An arginine on a strand, with a threonine on one side and an isoleucine and a glycine on the other, marked the centre of this site. It belongs to a FeoA-like domain-containing protein from Planctomycetota, a member of a family associated with ferrous iron transport. All the structures here were computed, and every shift in binding is a prediction, with nothing measured.

The target sequence: MINRHESPSPSGEVFGERWLDRLAPGQCGTVTTVDADVDDAHRLKAMGVCAGRLVMLVKSGDPLILRVLGTRIGISRRLAAAVRVLPCRDQRCTPSDGDTGDAR

The starting design, a 68-residue minibinder: QNFSKKEQYKEELRKFFIKWYKKNKKLDMDKFIDDFLEEFGVSDDDYDFWAGWNEVELELIIMHKLLN

The predicted pose of the binder on its target:
């Protein structure tokens, strides 16, 4: 399927799910869906990109550079466009930057 | 010879990893990638590099256990 589908925002995020290639550099997201044909989905899974996986966009472009499972991988923009993520609440893959005892 | 640019990168990655790991003694694949790109003058926009890397990373993880 070539069309992207915008989902309603989940609780705690204004826009909810988005395509992996629309994250900002440095931003993290948890993979929710891989909407690709069987071969492409298998390739993505083999590189660690599958539902439930935390990923970070290191560098946008073509190829996109991601951080997955402690290392970087490079994938084509075409493959990245098949991956939907739920962006991290803090927009980074780390605990909140307000770490001086801030409850948020 | 039947090698693509991807296969050429895989070969170079294997050779460089052996020397690199013996020198560094720490498995840090991000540093390894950066050191390879710098050493060989490779841009991170190079599709063939990433295709090769994606295919060889697990092999290098296994290899480092044998080099310990």
């Amino acid at each position: 399927m070539i069309n992207r589908h915008e989902s309603p925002s989940p609780s705690g995020e204004v826009f909810g799910e988005r395509w992996l290639d629309r994250l900002a550099p440095g931003q993290c997201g948890t993979v929710t869906t891989v909407d690709a044909d069987v071969d492409d989905a298998h390739r993505l899974k083999a590189m660690g990109v599958c539902a439930g996986r935390l990923v970070m966009l290191v560098k946008s472009g073509d190829p996109l550079i991601l951080r997955v499972l402690g290392t970087r991988i490079g994938i084509s923009r075409r493959l990245a466009a098949a991956v939907r993520v739920l962006p991290c609440r803090d927009q980074r893959c780390t605990p909140s930057d307000g770490d001086t005892g801030d409850a948020r | 010879q039947n090698f693509s640019k991807k296969e050429q990168y895989k070969e170079e990655l294997r050779k460089f990893f052996i020397k690199w790991y013996k020198k560094n003694k720490k498995l840090d694949m991000d540093k390894f990638i950066d050191d390879f790109l710098e050493e060989f003058g490779v841009s991170d926009d190079d599709y063939d590099f990433w295709a090769g890397w994606n295919e060889v990373e697990l092999e290098l993880i296994i290899m480092h256990k044998l080099l310990n």

That arginine was the target's Arg72. From the binder's second helix, Asp30 and Asp34 formed salt bridges with it and Ile33 packed against it, while Asp30 also reached its backbone and the target's Arg67. From the third helix, Trp50 lay across the target's Ile65, Arg72, Ile73 and Gly74, and Trp53 hydrogen-bonded to the Arg72 backbone. Binder residues Asp44, Tyr47, Asn54 and Glu57 completed the interface. Each candidate was made from the running best and compared with it.

The first substitution, N54D, lowered predicted affinity. Asn54 had packed on the target's Met47 and hydrogen-bonded to the backbone of Gly74, whereas aspartate only grazed them. The two side chains are nearly the same shape, so the likely cause was trading an amide, which can donate a hydrogen bond, for a charge beside a nonpolar residue.

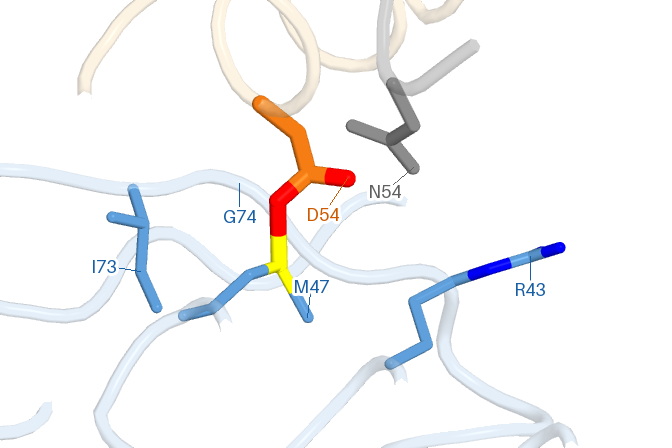
N54D, with the old side chain in gray, the new one in orange, and the target's Arg43, Met47, Ile73 and Gly74 in blue. These views use one predicted model apiece and draw its polar contacts as dashes; the text follows the consensus of the predictions, so the two can differ.

D44V also ranked worse. From a binder loop, Asp44 had formed a salt bridge with the target's Lys59 and packed against both it and Ile65. The variant could not be placed reliably, but valine cannot pair with a lysine's charge, which plausibly accounts for the loss.

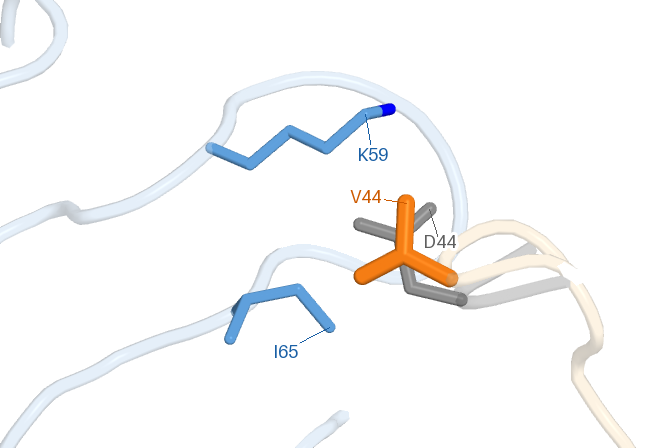
D44V beside the target's Lys59 and Ile65.

With M29T, predicted binding was stronger. Met29, on the second helix, had hardly reached the target's Thr71, and threonine made a hydrogen bond to it. A short polar side chain apparently suited that neighbouring hydroxyl better than a long greasy one, even though the binder's Asp44 stopped packing on Lys59. This became the running best.

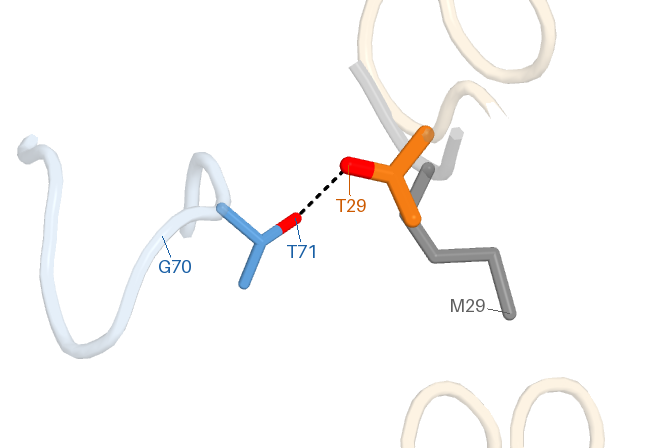
M29T with the target's Gly70 and Thr71.

D30Y/I33P/Y47A/E57K ranked far worse, and no dependable pose emerged. It removed the Asp30 salt bridges, the Ile33 packing on Arg72, and the contacts of Tyr47, which had hydrogen-bonded to the target's Asp62 and lain against Pro63 and Ser76. Glu57 was by now only in glancing contact. A proline within a helix may have done further harm, but the effects could not be separated.

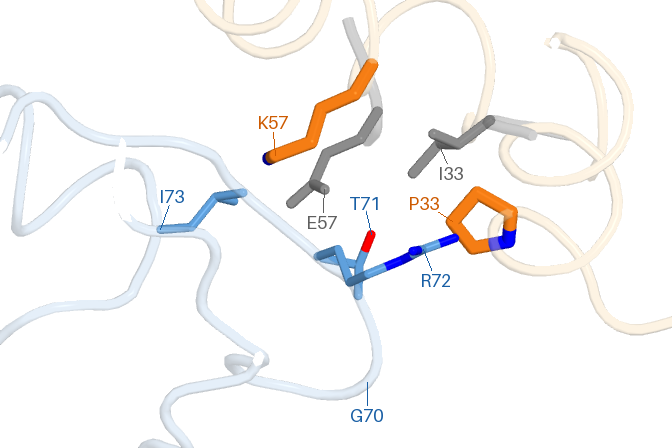
E57K and I33P, shown with the target's Gly70, Thr71, Arg72 and Ile73.

D28F alone made predicted binding much weaker. Asp28 had no persistent contact with the target and the variant's pose was uncertain, so the contacts offer no explanation. One possibility is that this loop aspartate stabilised the start of the second helix, as aspartates often do.

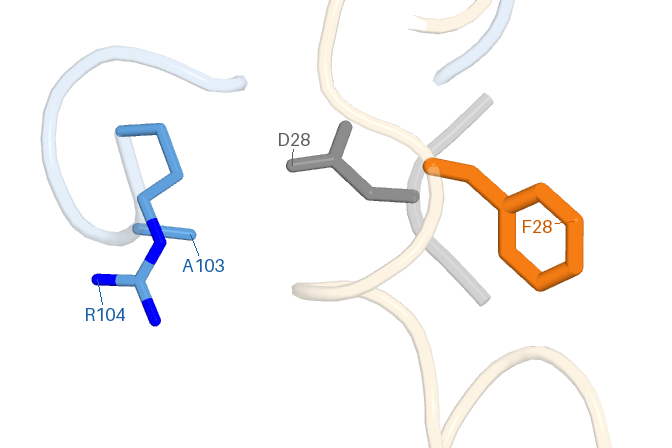
D28F and the target's Ala103 and Arg104.

Predicted affinity was also far lower for D28W/I33W/N54I/E57Y, which had no reliable placement. It again put an aromatic ring at position 28, brought bulk to position 33 beside Arg72 and to the lightly engaged position 57, and removed the amide that had bonded to Gly74. Any of these could have contributed.

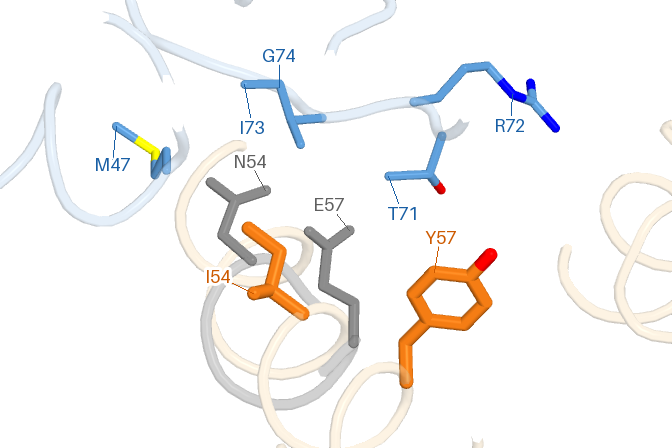
N54I and E57Y laid onto the earlier design's pose, with the target's Met47 and Thr71 through Gly74.

Q1D/T29E/I33V ranked far below the running best. Position 1 stayed clear of the target, and Glu29 kept a hydrogen bond to Thr71, but Val33 scarcely reached Arg72. Shortening the isoleucine may have left the arginine less supported, although the new charges could also have mattered.

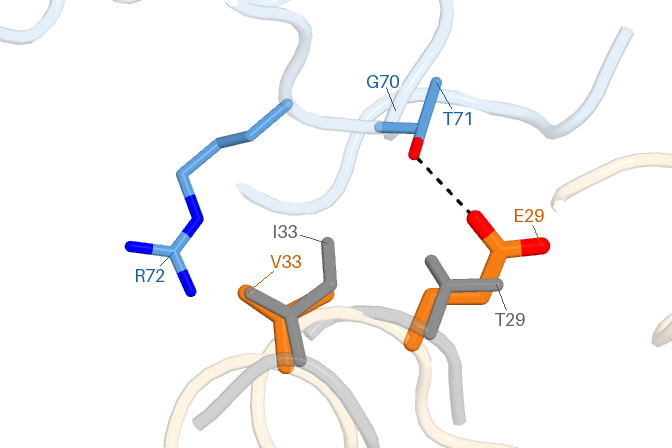
T29E and I33V near the target's Gly70, Thr71 and Arg72.

For E12L/T29M/Y47K, predicted binding was much weaker. Position 12, on the first helix, made no steady contact before or after. Methionine at 29 packed on Thr71 without the hydrogen bond, reversing the earlier gain. Lys47 formed a salt bridge with Asp62 but gave up the tyrosine's packing on Pro63 and Ser76, and the new ion pair did not rescue the combination.

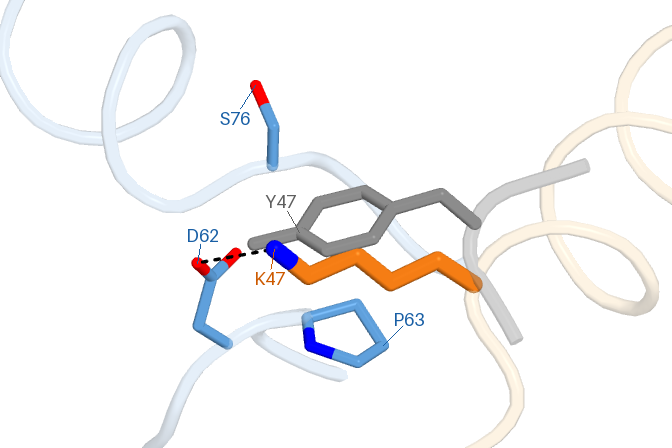
Y47K with the target's Asp62, Pro63 and Ser76.

Y47W/W53L/E57W gave far lower predicted affinity. Trp47 lost the hydrogen bond to Asp62 but extended its packing to Ile75, Trp57 packed on Thr71, and the binder's Thr29 gained contacts with Gly70 and Thr71. Leu53, however, lost the bond to the Arg72 backbone. Leucine has no counterpart to the indole NH, and I suspect the extra packing was a poor exchange for it, though W53L was never tested alone.

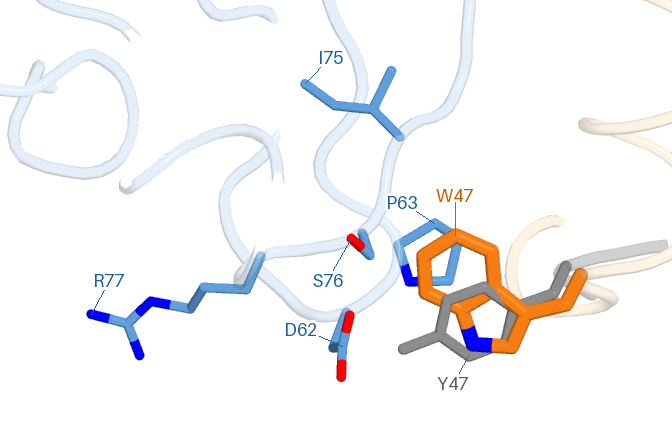
Y47W among the target's Asp62, Pro63, Ile75, Ser76 and Arg77.

D45G/E57H/H64S ranked better and became the running best. The substituted residues' contacts say little about why: position 45 still just brushed Pro63, His57 only grazed Thr71 and Ile73, and position 64 had no steady contact. Glycine may have eased the loop, or shedding acidic side chains may have helped. In this design the binder's Thr29 also packed on Thr71 and bonded to the Gly70 backbone, while Tyr47 touched Pro63 and Ser76 but no longer bonded to Asp62.

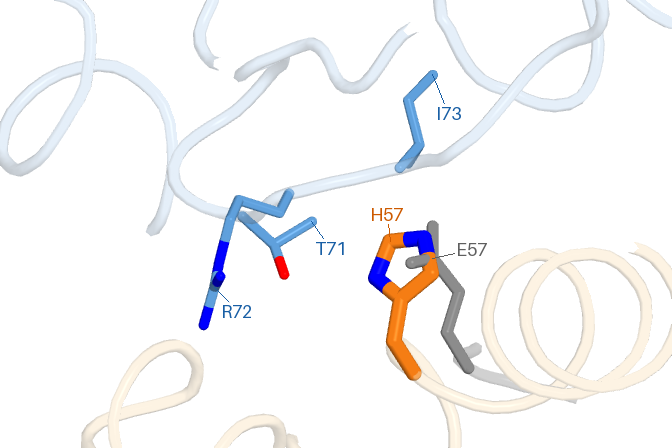
E57H beside the target's Thr71, Arg72 and Ile73.

D30Y/D34S/D44S/H57W sharply weakened predicted binding and left the pose unresolved. Besides enlarging position 57, it removed the carboxylates that had paired with Arg67, Arg72 and Lys59. Losing that complement to a basic surface is the most natural explanation.

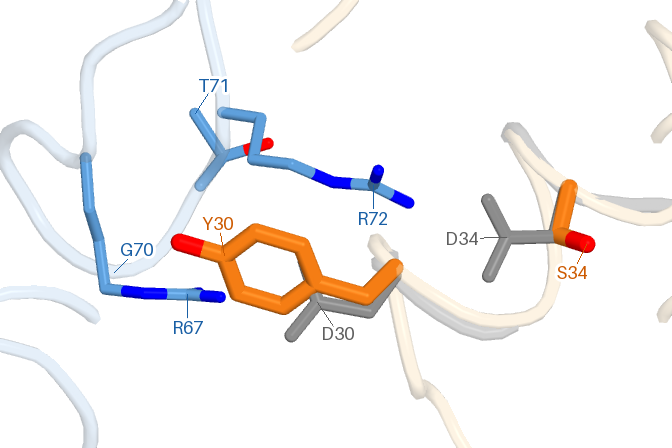
D30Y and D34S superimposed on the earlier design's pose, with the target's Arg67, Gly70, Thr71 and Arg72.

D30G/N54H/I61T ranked far worse too. Gly30 kept the backbone hydrogen bond to Arg72 but had no side chain for the salt bridges. His54 still packed on Met47 but lost the bond to Gly74, and position 61 had no steady contact either way. Both polar losses probably counted, and glycine may also have loosened the helix.

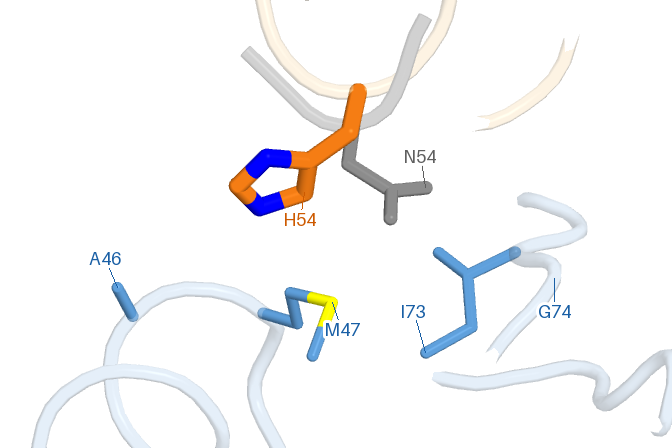
N54H with the target's Ala46, Met47, Ile73 and Gly74.

With N54L, predicted affinity was lower. Leucine preserved the packing on Met47 but could not bond to the Gly74 backbone, and a new hydrogen bond from the binder's Trp53 to Thr71 did not compensate. Together with N54D, this suggests that the position needed the neutral amide, and that filling the space was not enough.

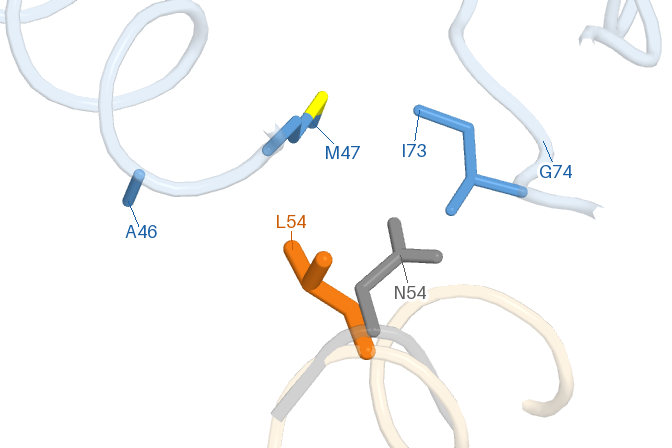
N54L against the target's Ala46, Met47, Ile73 and Gly74.

Predicted binding fell steeply for D30Q/I33Y/D34F/Y47R, whose position on the target was uncertain. The acids and the isoleucine around Arg72 were all replaced, partly by large rings, and the tyrosine on Pro63 and Ser76 became a positive charge near an already basic surface. The disruption around Arg72 seems the likelier cause, but was not isolated.

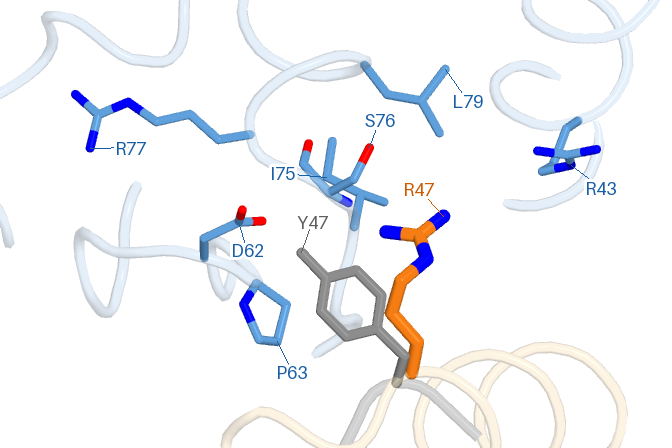
Y47R overlaid on the earlier design's pose, with target residues including Arg43, Asp62, Pro63, Ser76 and Arg77.

Y47I left predicted affinity about the same and was not carried forward. Isoleucine packed on Pro63 and Ser76 as tyrosine had, so in this background neither the ring nor its hydroxyl appeared necessary.

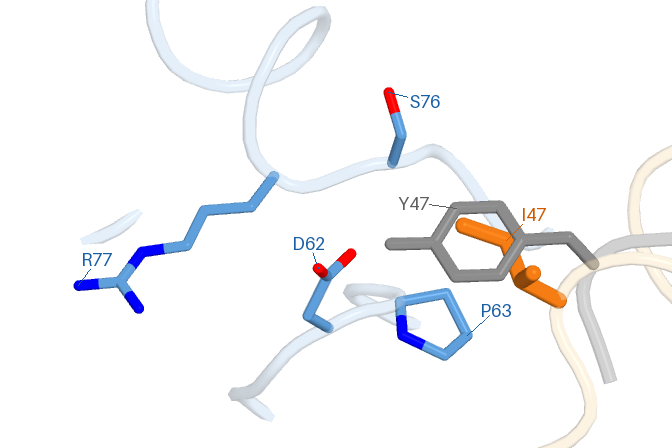
Y47I with the target's Asp62, Pro63, Ser76 and Arg77.

T29V ranked worse. Valine has almost the shape of threonine and still packed on Thr71, but the hydrogen bonds to Thr71 and the Gly70 backbone were gone, while the binder's Asp44 regained its packing on Lys59. Because the swap essentially replaces a hydroxyl with a methyl, it is good evidence that the hydroxyl was what made Thr29 useful.

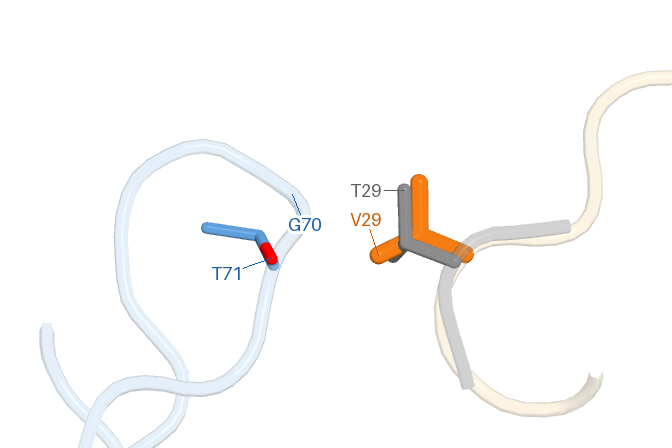
T29V next to the target's Gly70 and Thr71.

D30Q/D34N/D44N made predicted binding far weaker, with no trustworthy pose. These amides remain polar and close in size to the aspartates, but cannot form the salt bridges to Arg67, Arg72 and Lys59. This was the clearest sign that the charge itself mattered, at least across the group.

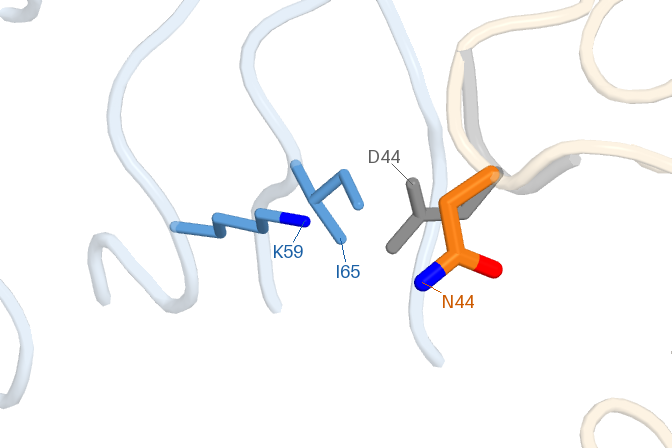
D44N placed on the earlier design's pose, with the target's Lys59 and Ile65.

T29N/D30E/G45F/N54T had much lower predicted affinity and could not be positioned with confidence. It kept the charge at 30 but lengthened the side chain, altered the hydrogen-bonding residues facing Thr71 and Gly74, and put a ring in place of the loop glycine near Pro63. The polar contacts may depend on exact reach, though the phenylalanine could equally have been responsible.

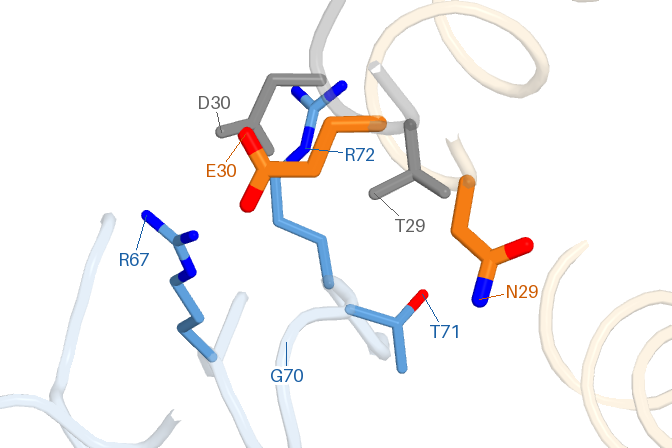
D30E and T29N with the target's Arg67, Gly70, Thr71 and Arg72.

E12L/I18V/Y47A/M63R ranked better and was adopted. Positions 12, 18 and 63 of the binder had no steady target contact before or after, and Ala47 gave up the tyrosine's packing, barely reaching Pro63. The contacts do not explain the gain, which may reflect the binder's own fold or charge. E12L and Y47A had each appeared in a much poorer combination, a reminder that a group's result cannot be assigned to each member.

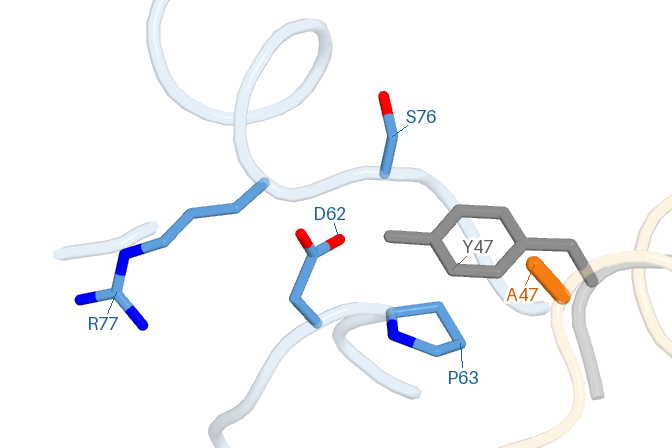
Y47A beside the target's Asp62, Pro63, Ser76 and Arg77.

That candidate was the best overall. It carried E12L/I18V/M29T/D45G/Y47A/E57H/M63R/H64S, ranked far better than the start, and had a confidently predicted interface, in which His57 packed on Thr71 and Trp50 also reached Pro63.

The final sequence: QNFSKKEQYKELLRKFFVKWYKKNKKLDTDKFIDDFLEEFGVSDGDADFWAGWNEVHLELIIRSKLLN

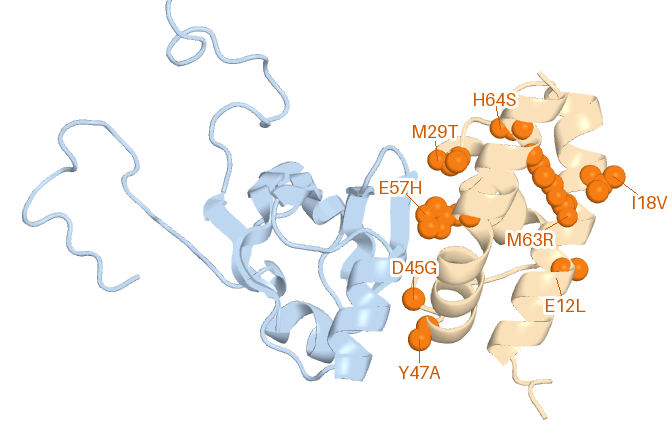
The whole final complex, with the target in pale blue, the binder in pale orange, and side chains that differ from the start as orange spheres.

Against this target, the predictions favor acidic side chains at binder positions 30, 34 and 44, meeting Arg67, Arg72 and Lys59, with isoleucine at 33 supporting Arg72. They favor a small hydroxyl-bearing residue at 29 for Thr71, and a neutral amide at 54 that packs on Met47 while bonding to the Gly74 backbone. The best design also kept Trp53 bonded to the Arg72 backbone and Trp50 across the strand surface, although the former was changed only in a group and the latter never. Position 47 seems to need little bulk, and histidine was accommodated at 57. The things to avoid are neutralising the interface aspartates, trading the hydrogen bonds at 29 and 54 for nonpolar packing, placing an acid at 54, and replacing Asp28 with an aromatic residue, even though it made no steady contact with the target.